# A nanobody against a bacterial PqqD family protein

A phenylalanine on one strand of the target, a bacterial PqqD family protein, meets all three CDR loops of the starting nanobody. Every structure and outcome here comes from computation, not from experiment.

Target sequence: MSRKSGIKKEDQGMKQITLDTIVRKNDDIFTGAIDNETVAMSIQSGKYYQLNKTGSRILALLDHPRSIRELCEAIQGNYKMDYDVCQNDILEFMQEMANKNLILTV

Starting nanobody: QVQLQESGGGLVQPGGSLRLSCAASGRISGRDALSWFRQAPGKEREFVAVARWRGDTVFYADSVQGRFTVSRDDAKNTVYLQMNSLKPEDTAVYYCAIWVRTRGGLGPLYWGQGTQVTVSA

Predicted complex (target, then binder):
Amino acid sequence: MSRKSGIKKEDQGMKQITLDTIVRKNDDIFTGAIDNETVAMSIQSGKYYQLNKTGSRILALLDHPRSIRELCEAIQGNYKMDYDVCQNDILEFMQEMANKNLILTV
Amino acid sequence: QVQLQESGGGLVQPGGSLRLSCAASGRISGRDALSWFRQAPGKEREFVAVARWRGDTVFYADSVQGRFTVSRDDAKNTVYLQMNSLKPEDTAVYYCAIWVRTRGGLGPLYWGQGTQVTVSA
């Protein structure tokens, strides 16, 4: 199953996500790992998604609600190399996850 | 930790019916989800149905809605897929899978070995 990045928004009614937004994993989403990629299943729609390494790390970090700022910091701290991860790219990715109901705003 | 065994596949004519079984061994929580997937030759696995182990609601793929029904026998730790009005495009290996709900992070996903369903004249 191919990786999905840049997933288009499906519902423009979702709240705009900022660095101070607190998010949590949607309880209706089930996850499983295949190799180094997360597969997420929505019981509400029967859709499933294969997430890249960043998406997998984000879901793993949401064992508790966290702000987007906290997620950004944790992701940058988990890289073994000094990658410059743009906060705007992470925000856009988190907005896509919210639009797919993989995460919820608190 | 959970093992799954599908059975009930076979050869059937178009319009016919089959009932697949998925027997689970090991511990299954009512909060876990069970799903059916299928894989036709040369294609990727395709979603068929999903439900919580102890839930009333089952979601079906559009291609099988109204023809396939999921049911459970809790005493036997077994889930069934009743397939009616079968079509040649339903030909595939059918897999059951258990999505384990964890308190946080990523949960494991367990697959059965699959059972072949062939719909042809």

Numbering runs sequentially along each chain, with no antibody scheme. All mutations are in the binder, and each is made on, and compared with, the best design so far.

## Around target F30

Q: Binder R101, in CDR3, forms a salt bridge with target D27 and packs on target F30. What is the expected binding outcome of R101F?

A: Probably improved binding, and R101F is carried forward. The ring packs against both target residues, while binder R31 takes over the salt bridge to D27. Aromatic packing likely suits this spot, with another arginine pairing the acid.

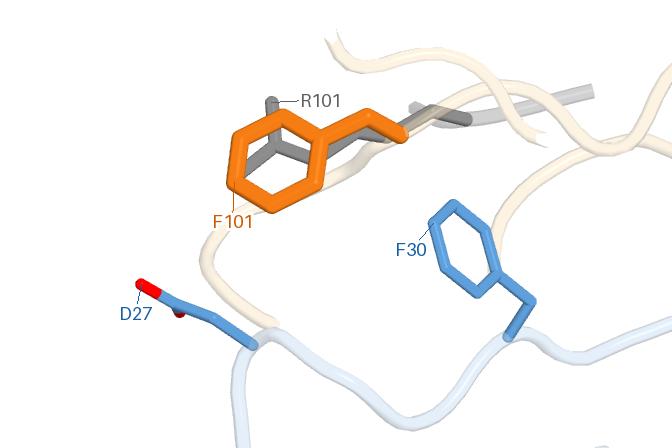
R101F beside target D27 and F30, with the old side chain gray, the new one orange and the target's residues blue. Throughout, dashed lines are the polar contacts of just the one model drawn; some don't hold up in repeat predictions, and the text doesn't count them.

Q: Binder A33, in CDR1, rests against target F30. Does A33L reduce affinity?

A: Yes, predicted affinity falls sharply, and no reliable pose emerges. Leucine may be too large for the space beside the ring.

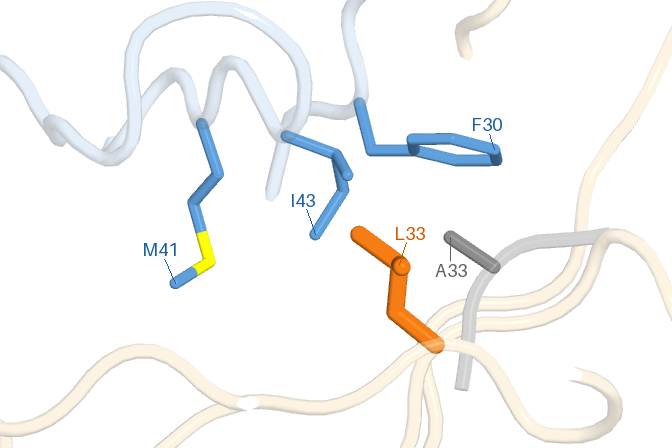
A33L with target F30, M41 and I43.

Q: Binder F101 packs on target D27 and F30. Is complex formation favoured or disfavoured by F101V?

A: Strongly disfavoured in the prediction. Valine keeps F30 but no longer touches D27, and binder R31 loses its salt bridge. A short hydrophobic group probably cannot cover what the ring covers.

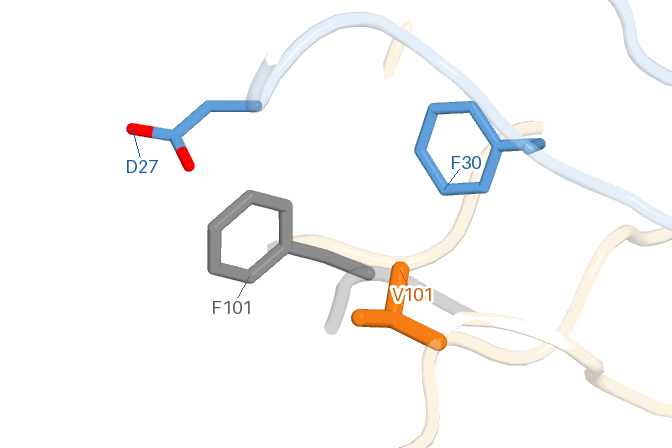
F101V with target D27 and F30.

## CDR3 along the strand at target T31

Q: The backbone of binder G107 hydrogen-bonds to target T31. Should I prioritize G107I?

A: No, predicted binding falls steeply. Isoleucine only grazes target T31 and G32, and the hydrogen bond disappears. The loop may need glycine's small size or flexibility to approach the strand.

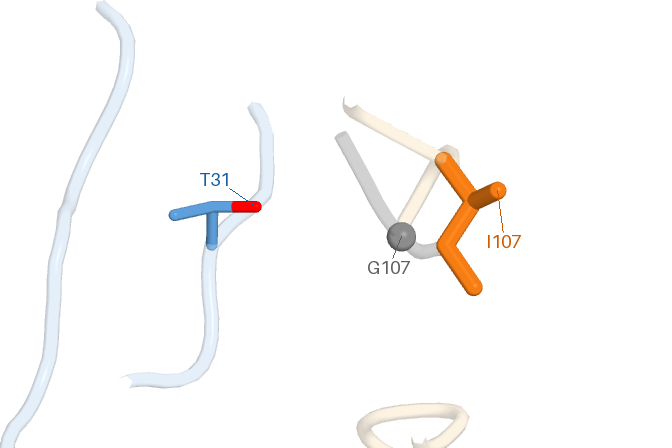
G107I with target T31.

Q: Binder L109, in CDR3, packs on target G32. What binding outcome is expected from L109S?

A: Probably improved binding, so L109S joins R101F in the best design so far. Serine hydrogen-bonds to the backbone of target A33, and binder R45 gains contacts with target I34 and Y48, although binder R31 loses its salt bridge. A strand's exposed backbone plausibly suits a small polar partner better than a hydrocarbon.

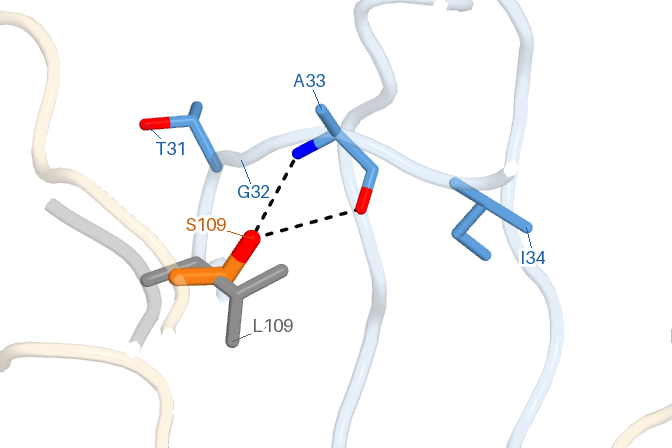
L109S with target T31, G32, A33 and I34.

Q: Binder G105 makes a backbone-to-backbone hydrogen bond with target L62. Does G105F weaken binding?

A: Yes, computed affinity drops greatly. The new residue packs on target K25, I29, T31, L59 and L62 and hydrogen-bonds to T31. However, the bond to L62 goes, as do binder R103's salt bridge with target D27 and binder L106's contact with target L59. Fitting the ring in probably displaces the loop.

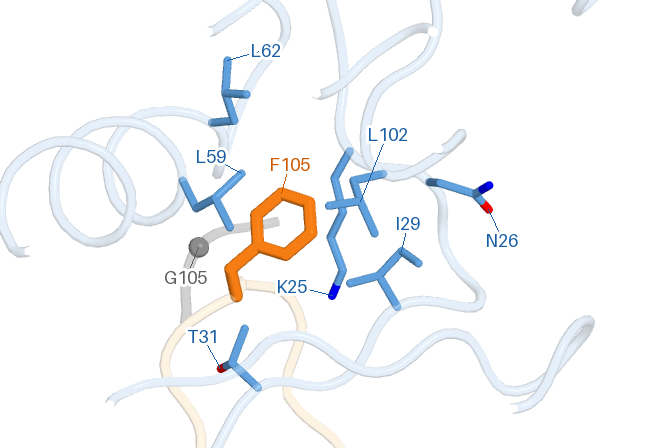
G105F with target K25, I29, T31, L59, L62 and nearby residues.

Q: Binder P108 only brushes target T31 and G32. Does P108N favour or disfavour complex formation?

A: Neither; predicted binding is about the same, and proline stays. Asparagine makes a backbone-to-backbone hydrogen bond with target T31, a gain perhaps offset by losing proline's rigidity.

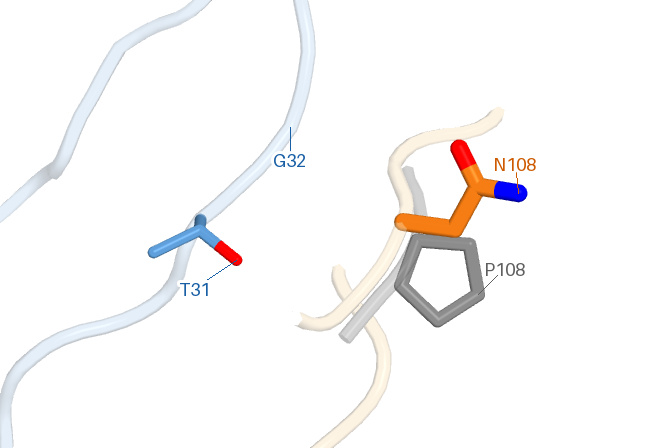
P108N with target T31 and G32.

Q: Binder W99, in CDR3, spans target F30, T31, G32, I34, V39 and M41. Should I prioritize making W99F?

A: No, binding is predicted to be much weaker. Phenylalanine keeps these contacts except I34, but binder R45 and R52 lose hydrogen bonds to target Y48 and D27, respectively. The smaller ring probably underfills this broad, largely hydrophobic surface and lets the binder settle differently.

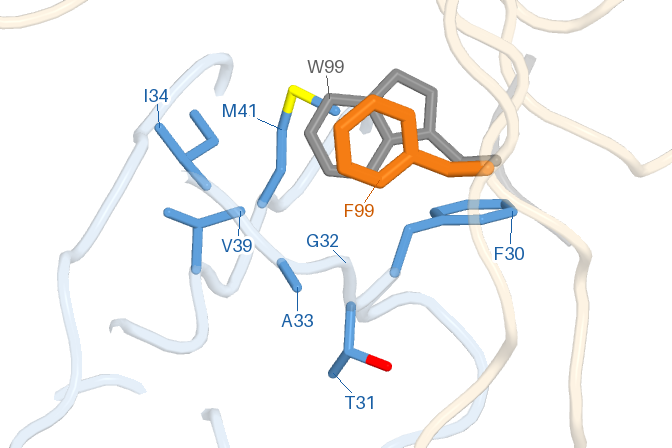
W99F with target F30 through I34, V39 and M41.

## The F30 patch and its edges

Q: Binder F101 lies against target D27 and F30. What is the expected outcome of F101Y?

A: Probably greatly diminished binding. The pose shifts, tyrosine finds no stable contact, and binder G105 loses its bond to target L62. The added hydroxyl may lack room or a partner. Taken with valine and arginine, this suggests a preference for a plain aromatic ring.

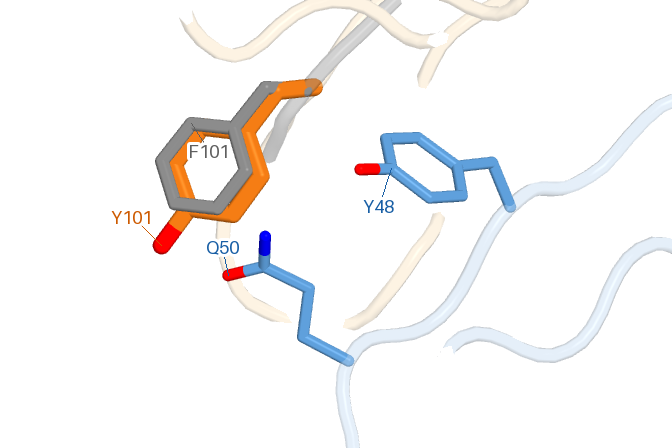
F101Y with target Y48 and Q50, the old binder overlaid on the new pose.

Q: Binder R31, in CDR1, now makes only glancing contact with target D27 and F30. Does R31F reduce affinity?

A: Yes, predicted affinity decreases sharply, with no dependable pose. The arginine's sparse contacts do not explain so large a loss.

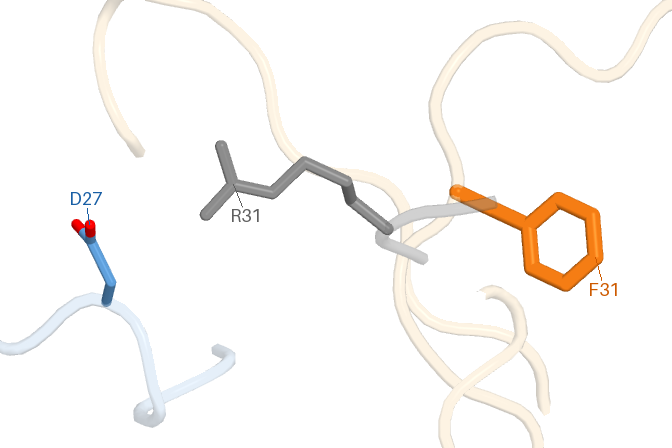
R31F near target D27, the variant overlaid on the earlier design's pose.

Q: Binder S109 hydrogen-bonds to the backbone of target A33. Is complex formation favoured or disfavoured by S109K?

A: Heavily disfavoured in the model, which finds no convincing pose. Lysine is polar but also long and charged. Since leucine also trails serine, a short hydrogen-bonding side chain seems to fit best.

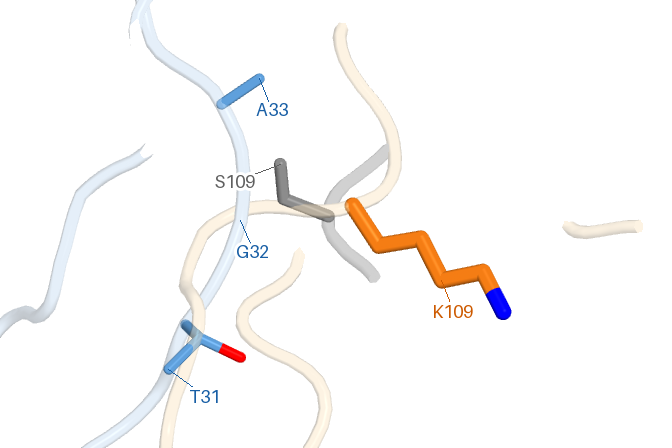
S109K near target T31, G32 and A33, the variant overlaid on the earlier design's pose.

Q: Binder W99 covers the target strand from F30 to I34, along with V39 and M41. Should I prioritize W99I?

A: No, predicted binding falls a long way. Isoleucine touches only F30, and binder R52 and G107 lose their hydrogen bonds to the target. As with phenylalanine, the likely problem is too little surface to replace tryptophan's double ring.

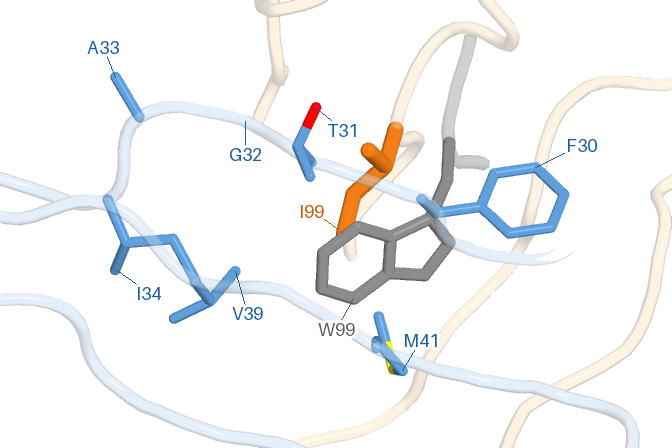
W99I with target F30 through I34, V39 and M41.

## The flanking helix and loops

Q: Binder L106, in CDR3, packs on target T31 and on L59 and A60 in a target helix. What binding outcome is expected from L106N?

A: Probably much weaker binding, and no pose can be trusted. Asparagine is close to leucine in size, but its polar amide likely suits this hydrophobic patch poorly.

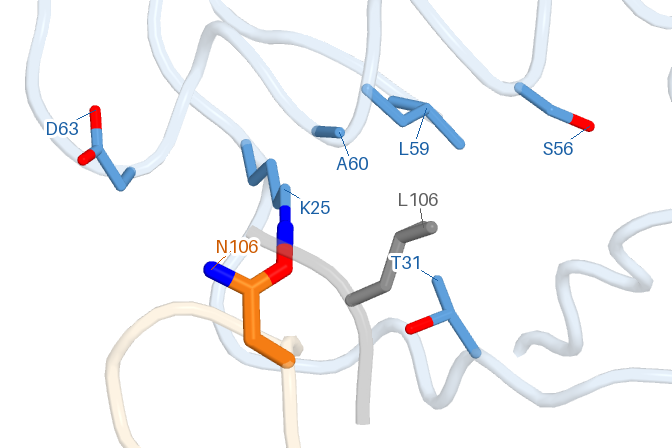
L106N with target T31, L59, A60 and nearby residues.

Q: Binder F59, in CDR2, lies on target Q44, S45 and G46. Does F59M lower affinity?

A: Yes, predicted affinity is far lower, and the binder is not reliably placed. A flat, rigid ring may rest on this turn better than a flexible chain does.

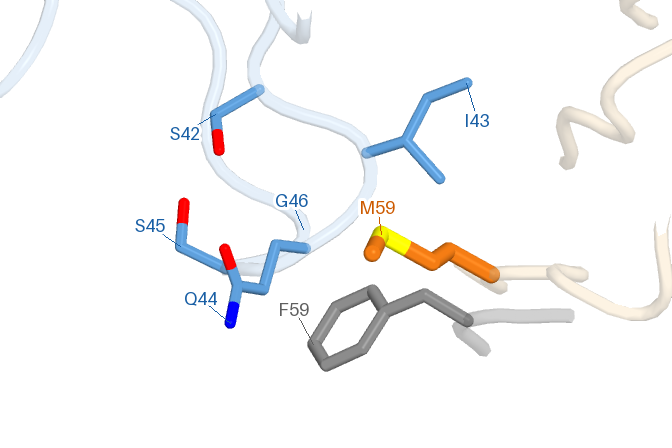
F59M with target S42 through G46.

Q: Binder R52, in CDR2, hydrogen-bonds to the backbone of target D27, forms a salt bridge with target D28, and packs on target F30 and I43. Does R52K favour or disfavour the complex?

A: It is predicted to disfavour it strongly, leaving no credible pose. Lysine keeps the charge, but probably cannot match a flat guanidinium group that packs and donates several hydrogen bonds at once.

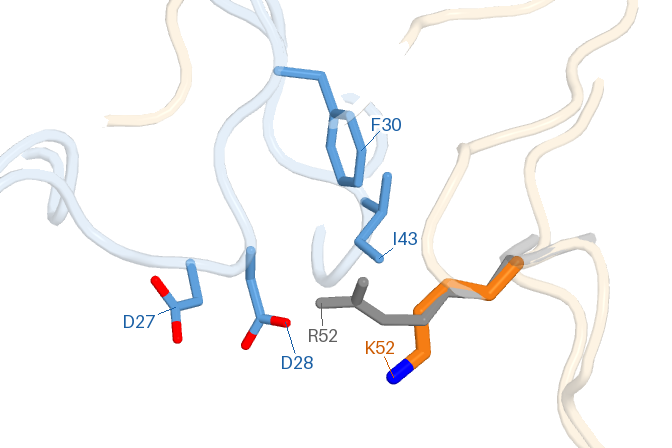
R52K near target D27, D28, F30 and I43, the variant overlaid on the earlier design's pose.

Q: Binder R31 sits at the fringe of target D27 and F30. Should I prioritize R31S?

A: No, predicted binding falls greatly. Serine just grazes F30, and binder G105 loses its bond to target L62. Direct contacts again explain little. Both serine and phenylalanine remove a positive charge near acidic D27, which may matter even without a salt bridge.

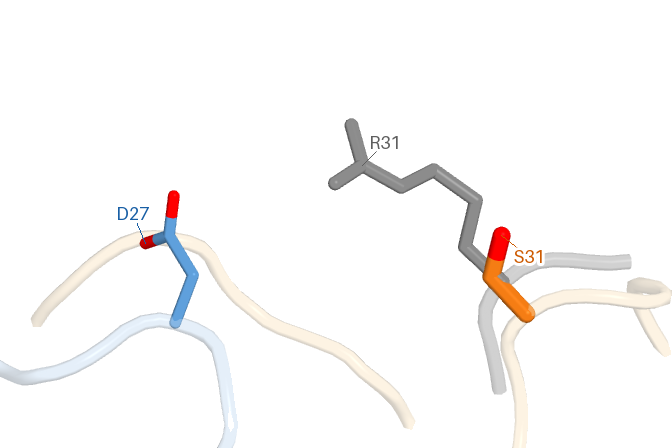
R31S near target D27.

## The whole interface

The best design overall is R101F/L109S. It is predicted to bind far better than the starting nanobody, with a confidently modelled interface.

Final sequence: QVQLQESGGGLVQPGGSLRLSCAASGRISGRDALSWFRQAPGKEREFVAVARWRGDTVFYADSVQGRFTVSRDDAKNTVYLQMNSLKPEDTAVYYCAIWVFTRGGLGPSYWGQGTQVTVSA

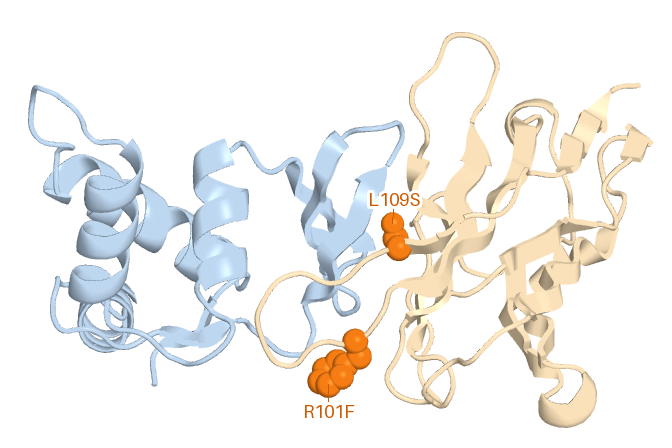
The final complex, with the target pale blue, the binder pale orange and the side chains that differ from the start as orange spheres.

The predictions favour a binder that surrounds target F30 with closely fitted side chains: tryptophan at 99, phenylalanine at 101 and a small alanine at 33. At the acidic target loop of D27 and D28, they favour arginine at binder 52 and also, less explicably, at 31. On the flanks, they prefer a hydrophobic leucine at binder 106 against the helix and an aromatic ring at binder 59 against the turn.

Along the target strand from T31 to A33 and beside L62, the predictions favour close hydrogen bonding, with glycines at binder 105 and 107 and serine at 109. Binder 108 tolerates proline or asparagine. They argue against bulk at binder 33, 105 and 107, long side chains at 109, smaller ones at 99 or 101, and a polar amide at 106. Even the conservative mutations F101Y and R52K carry large predicted costs.